User: The target is a PD(D/E)XK endonuclease domain-containing protein from Chloroflexota.

Target sequence: MPAHRDSFQLGRRAEDLFAAAARSRGWTVMPAPKEADIHEHWDFEIRKDGYARKVEVKAMKRESRSDERLNPEWVWIEFRNVRGEAGWLFGKANWIAFETADSFLVIDRHDLYQFVRRAVDRAARVESAREAKYKTYTRKGRPDQIAQIRLEDLRKIKKEEWTK

Starting minibinder: MYRIKAEDLEYLLAVLKQLGRTSADAKEAYEEMTAKYAESGGAARVELTADDVDQLQHVLYALTDDKRVKAILKKVMRQ

In silico complex, binder last:
């Protein structure tokens, strides 16, 4: 079973770091209402010079706690969440900010969707996380549908990279 | 594979057509789903791939708050 669980503490830490990175770059940062966070998949609205963006922050997955200085090779993309509803790929965020060891990769969500549509074989269904590289991981009795892509894929499509 | 009632797909097509006047993504979805609808030959239910459902979600959740659209997509996604 892949560990697609949103650890509250890791998610909150990544959000705090992102907010600080955004503020240091002149953005005002407003947390999303609880309802929007849950149902629309964005954590912040950030604003600069009359320009506003809704941002979903995705914390870095760690194989062990000692690996905080190492970037993961693979990142999870969520088509369906654990409730069987639209995953965060299909939320209302303009940007997805993926945490790395040193930075956030700031990615236009539409660009991410287009990349994922080309790269992930949605017809291929696999039953182990290890096999779910560019393929849909599904579990018996669970409605979630997720797949892995490489972190380097995100680097190729990022709009910006914001150091922590 | 997913299945959608022909009536529900007709509703989504009407919405996509309207949105397609100002959104290239909606126009693309409209054209692709129209082809699927035509290929169904009047069947009561139309088959959709996971890619089709992803595309509908991508376009419709972003561009409309229509409650009937949300209800249709929720039914399809529960499959």

All structures and changes in binding here are computed, not measured.

Should Q to Y at position 55 make the binder bind worse?

Reply: No, predicted binding is about the same, so the starting design remains the baseline. Either side chain rests against target R117 from helix 3. Binder D51 loses its salt bridge to that arginine but gains contact with target R122.

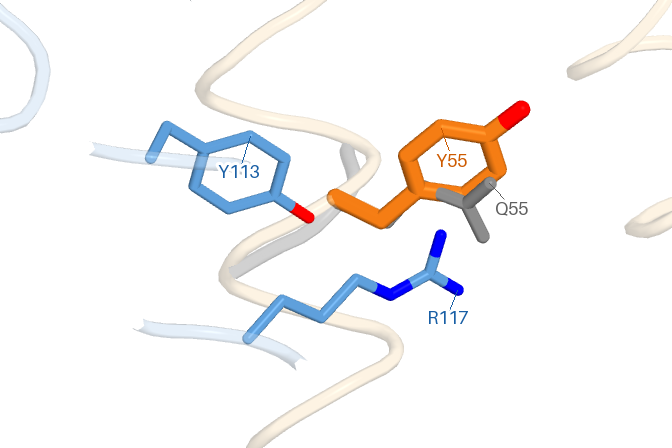
Q to Y at position 55 near target Y113 and R117, with the old side chain gray, the new orange and target residues blue. Dashes in these pictures mark polar contacts in a single prediction; the text follows the consensus of the predictions, so the two can differ.

User: Characterise H to V at position 58 with Y to F at 61.

Reply: Greatly impaired predicted binding, with no reliable placement. In the baseline's helix 3, H58 contacts target F90 and Y113 and hydrogen-bonds to H110, while binder Y61 meets target A86 and K92. Valine may be too short, but neither edit is isolated.

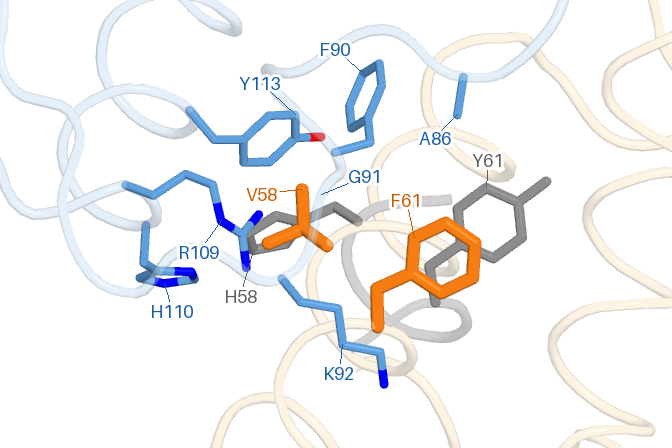
H to V at 58 and Y to F at 61, near target F90, K92 and H110.

User: What does Q to E at position 57 do?

Reply: It is predicted to loosen the interaction sharply, leaving the pose uncertain. On helix 3, Q57 touches target F90 and hydrogen-bonds to R80. A charge may be costly beside that aromatic ring, despite the nearby arginine.

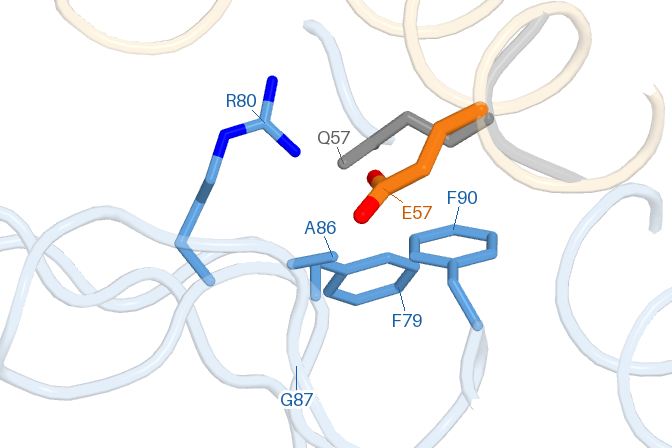
Q to E at 57, overlaid on the baseline pose near target R80 and F90.

User: How does D to Y at position 54 alter the interaction?

Reply: The modelled interaction is greatly diminished, with no dependable pose. D54, on helix 3, forms salt bridges with target R80 and R122, which a bulky, neutral tyrosine cannot reproduce.

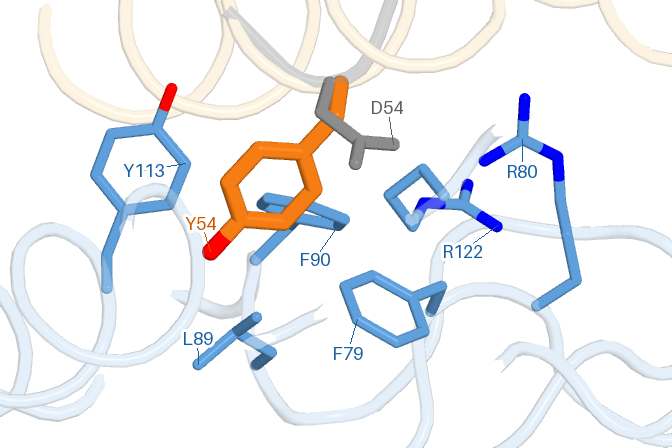
D to Y at 54, overlaid on the baseline pose near target R80 and R122.

User: Is binding better or worse with E to F at position 32, V to A at 53 and M to G at 77?

Reply: Far worse in the prediction, and the mutant cannot be placed reliably. E32 on helix 2 pairs with target R117, binder V53 grazes target R80, and M77 on helix 4 contacts target R80 and A86. Lost charge, packing or helix stability could each contribute.

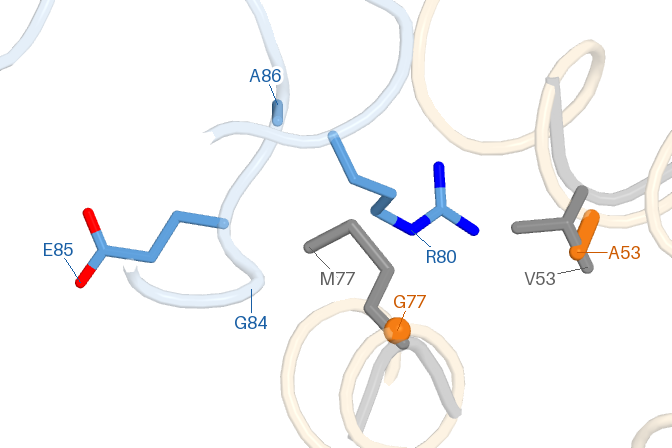
M to G at 77 and V to A at 53, overlaid on the baseline pose near target R80 and A86.

User: Should H to F at position 58 with M to L at 77 keep, gain or lose binding?

Reply: It is expected to gain substantially, and becomes the baseline. F58 gives up histidine's hydrogen bond but nestles against target F90, R109, H110 and Y113. Binder L77 trades packing for a backbone hydrogen bond with target R80. Broader aromatic packing may help, though the edits' contributions are inseparable.

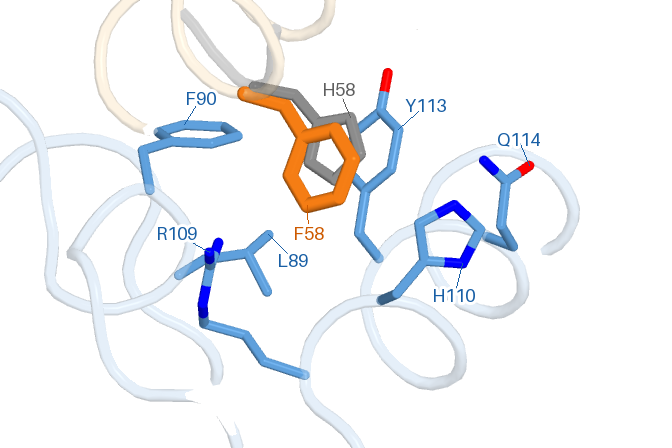
H to F at 58, near target F90, R109, H110 and Y113.

User: Should E to K at position 32, D to N at 51 and D to A at 54 worsen binding?

Reply: Yes, predicted binding is far worse, without a trustworthy pose. Binder E32 pairs with target R117, while binder D51 and D54 meet target R122. Removing these acids probably spoils the charge match.

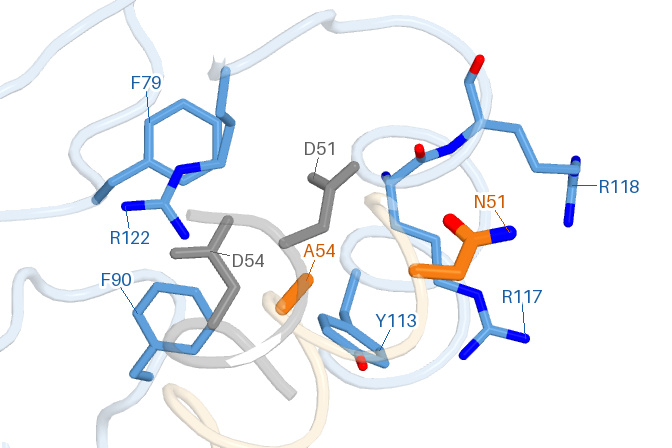
D to A at 54 and D to N at 51, near target R117 and R122.

User: Characterise F to Y at position 58.

Reply: Impaired predicted binding. Tyrosine keeps the ring's packing and adds a hydrogen bond to target H110, so the contacts don't explain the drop.

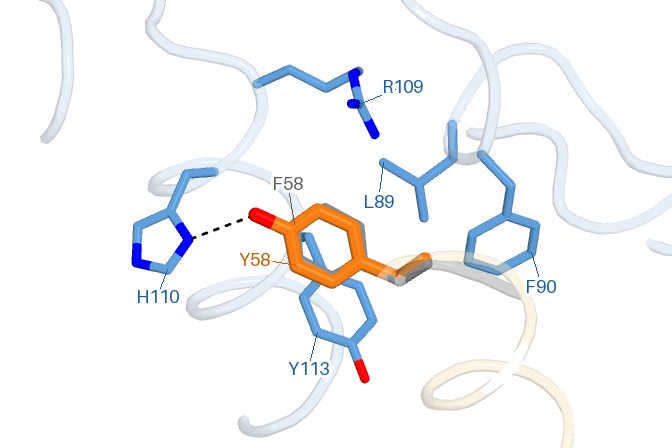
F to Y at 58, near target F90 and H110.

User: What does Q to L at position 57 do?

Reply: It tightens the modelled interaction and joins the baseline. Leucine keeps the contact with target F90 and adds A86, suggesting that this patch suits a nonpolar side chain. Binder D54 also regains the salt bridge to target R80 present in the starting design.

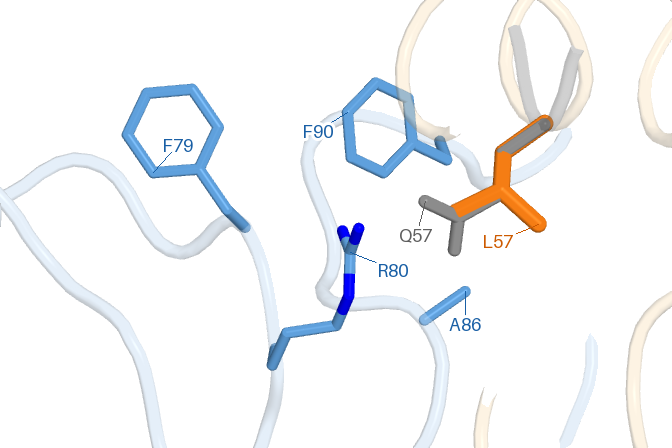
Q to L at 57, near target A86 and F90.

User: How do Y to L at position 2 and V to H at 53 alter the interaction?

Reply: It is greatly diminished in the prediction. Binder strand 1 loses Y2's hydrogen bond to target Q145, and binder L57 loses contact with target A86. A new hydrogen bond from H53 on helix 3 to target R80 apparently cannot compensate.

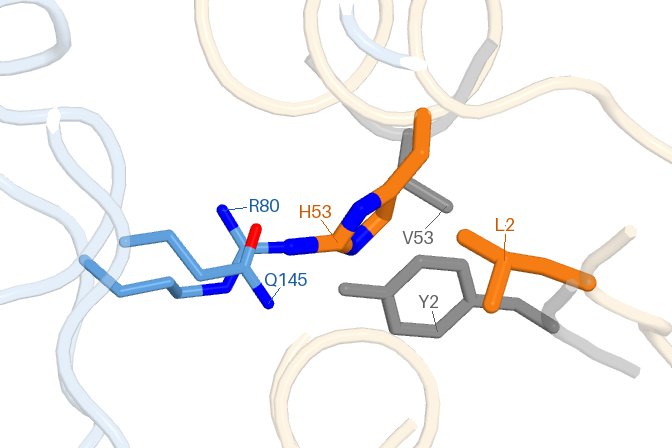
Y to L at 2 and V to H at 53, near target R80 and Q145.

User: Is binding better or worse with E to Y at position 28 and F to I at 58?

Reply: Worse; computed binding drops. On helix 2, E28's salt bridge with target R117 gives way to a glancing contact, and binder I58 no longer reaches target R109. Either loss could matter.

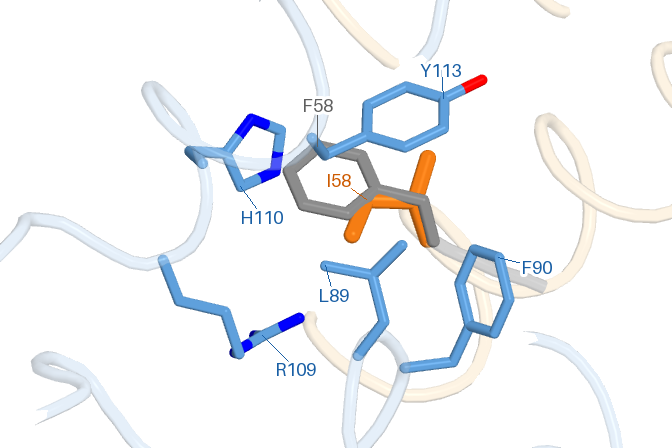
F to I at 58, near target F90 and R109.

User: Should L to M at position 57 with F to L at 58 keep, gain or lose binding?

Reply: It is expected to lose heavily. M57 retains contact with target A86 and F90, and binder L58 loses only target R109. The contacts hardly explain so large a drop.

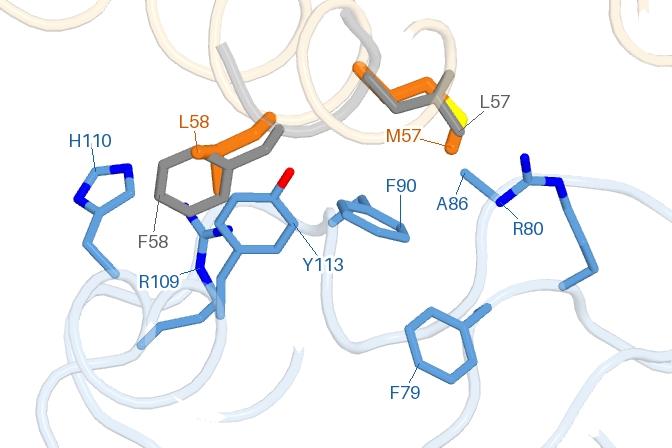
L to M at 57 and F to L at 58, near target A86, F90 and R109.

User: Should F to R at position 58 with L to F at 77 bind worse?

Reply: Yes, far worse by prediction, with placement uncertain. Arginine would bring positive charge toward target R109, and phenylalanine might crowd the spot where leucine meets target R80 and E85.

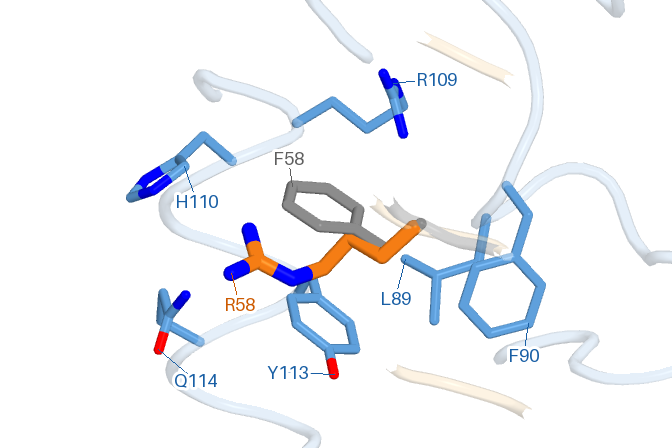
F to R at 58, overlaid on the baseline pose near target R109 and H110.

User: Characterise K to N at position 74.

Reply: Essentially unchanged predicted binding, so the baseline stays. Neither residue makes lasting contact with the target from this helix 4 site.

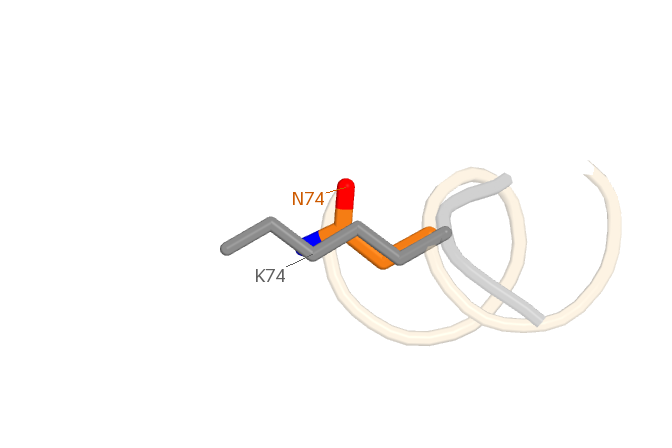
K to N at 74, with no target residue close enough to draw.

User: What does F to K at position 58 do?

Reply: It greatly loosens the computed interaction, and no convincing pose emerges. Lysine probably cannot replace the ring's packing against target F90, H110 and Y113, and may repel R109.

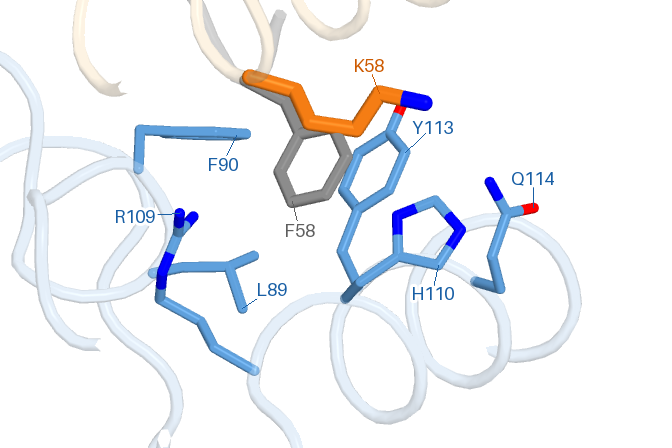
F to K at 58, near target F90, R109 and Y113.

User: How do Y to E at position 2, D to R at 25 and L to I at 57 alter the interaction?

Reply: The predicted interaction is diminished. Position 2 loses its hydrogen bond to target Q145, a possible cause. R25 on helix 2 still hydrogen-bonds to target H110, and binder I57 still meets target A86 and F90, but binder F58 and L77 lose some packing.

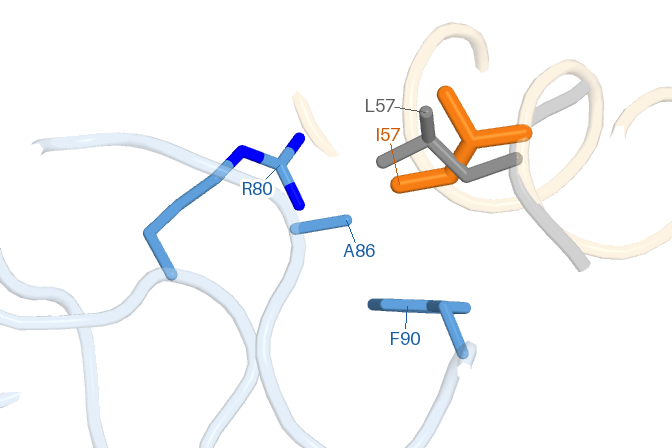
L to I at 57, near target A86 and F90.

User: Is binding better or worse with A to E at position 38, F to H at 58 and L to M at 77?

Reply: Better; predicted binding improves, and this mutant becomes the baseline. H58 hydrogen-bonds to target R109 and H110 while lying against F90 and Y113. Binder M77 adds contact with target A86. Position 38, on helix 2, has no stable target contact either way. This reverses an earlier favorable pair, so the presence of binder L57 or E38 may matter.

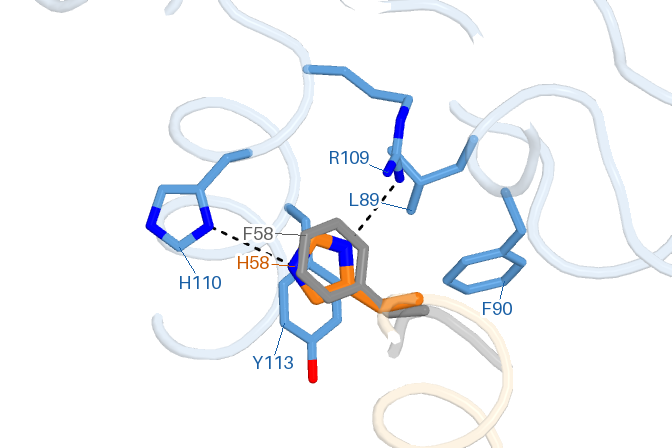
F to H at 58, near target R109, H110 and Y113.

User: Should Q to K at position 55, A to T at 62 and D to H at 65 keep, gain or lose binding?

Reply: A large loss is expected, with the pose unresolved. On helix 3, Q55 brushes target Y113 and R117, where lysine could be repelled. Target K92 makes a backbone hydrogen bond with binder A62, which threonine might disturb, and a salt bridge with binder loop residue D65, whose charge is removed.

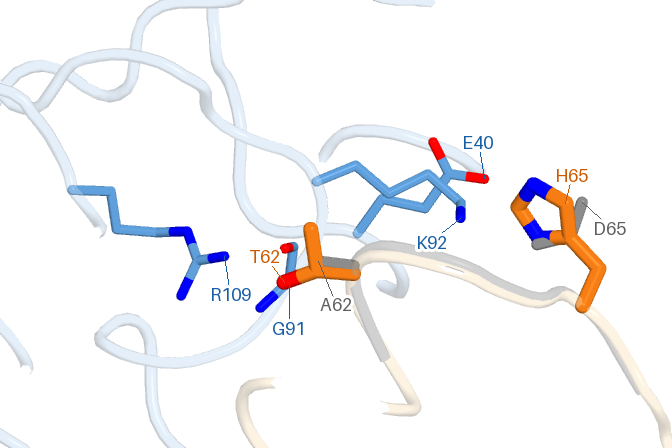
A to T at 62 and D to H at 65, overlaid on the baseline pose near target E40 and K92.

User: Which design is best overall?

Reply: The one carrying A to E at position 38 and Q to L at 57, with H58 and M77 restored. It is predicted to bind far better than the start, through a confidently modelled interface.

Final sequence: MYRIKAEDLEYLLAVLKQLGRTSADAKEAYEEMTAKYEESGGAARVELTADDVDQLLHVLYALTDDKRVKAILKKVMRQ

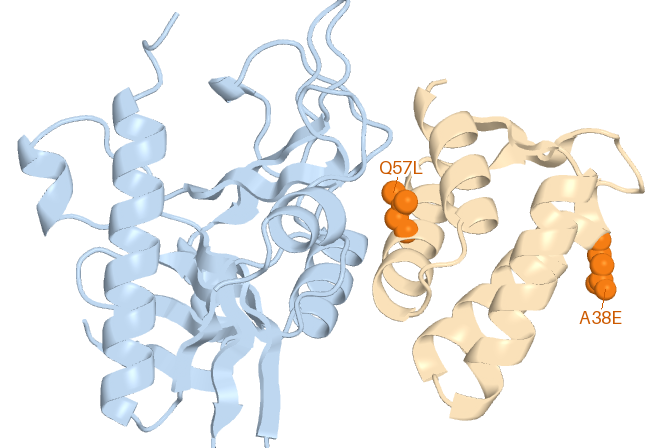
The final complex, target pale blue and binder pale orange, with side chains that differ from the start as orange spheres.

User: What does this target want from a binder?

Reply: The predictions favor a helix packed against target F90, with leucine at binder position 57 and histidine or phenylalanine at 58. Around it, they favor acids facing basic residues: binder E28 and E32 for target R117, binder D54 for target R80 and R122, and binder D65 for target K92. Binder Y2, Y61 and methionine or leucine at 77 add supporting contacts, though these, like most of the acids, change only in combined edits.

The predictions disfavor glutamate at 57, tyrosine at 54, and lysine or tyrosine at 58. Mutants with arginine or an aliphatic residue at 58 also fare worse, although each carries another edit.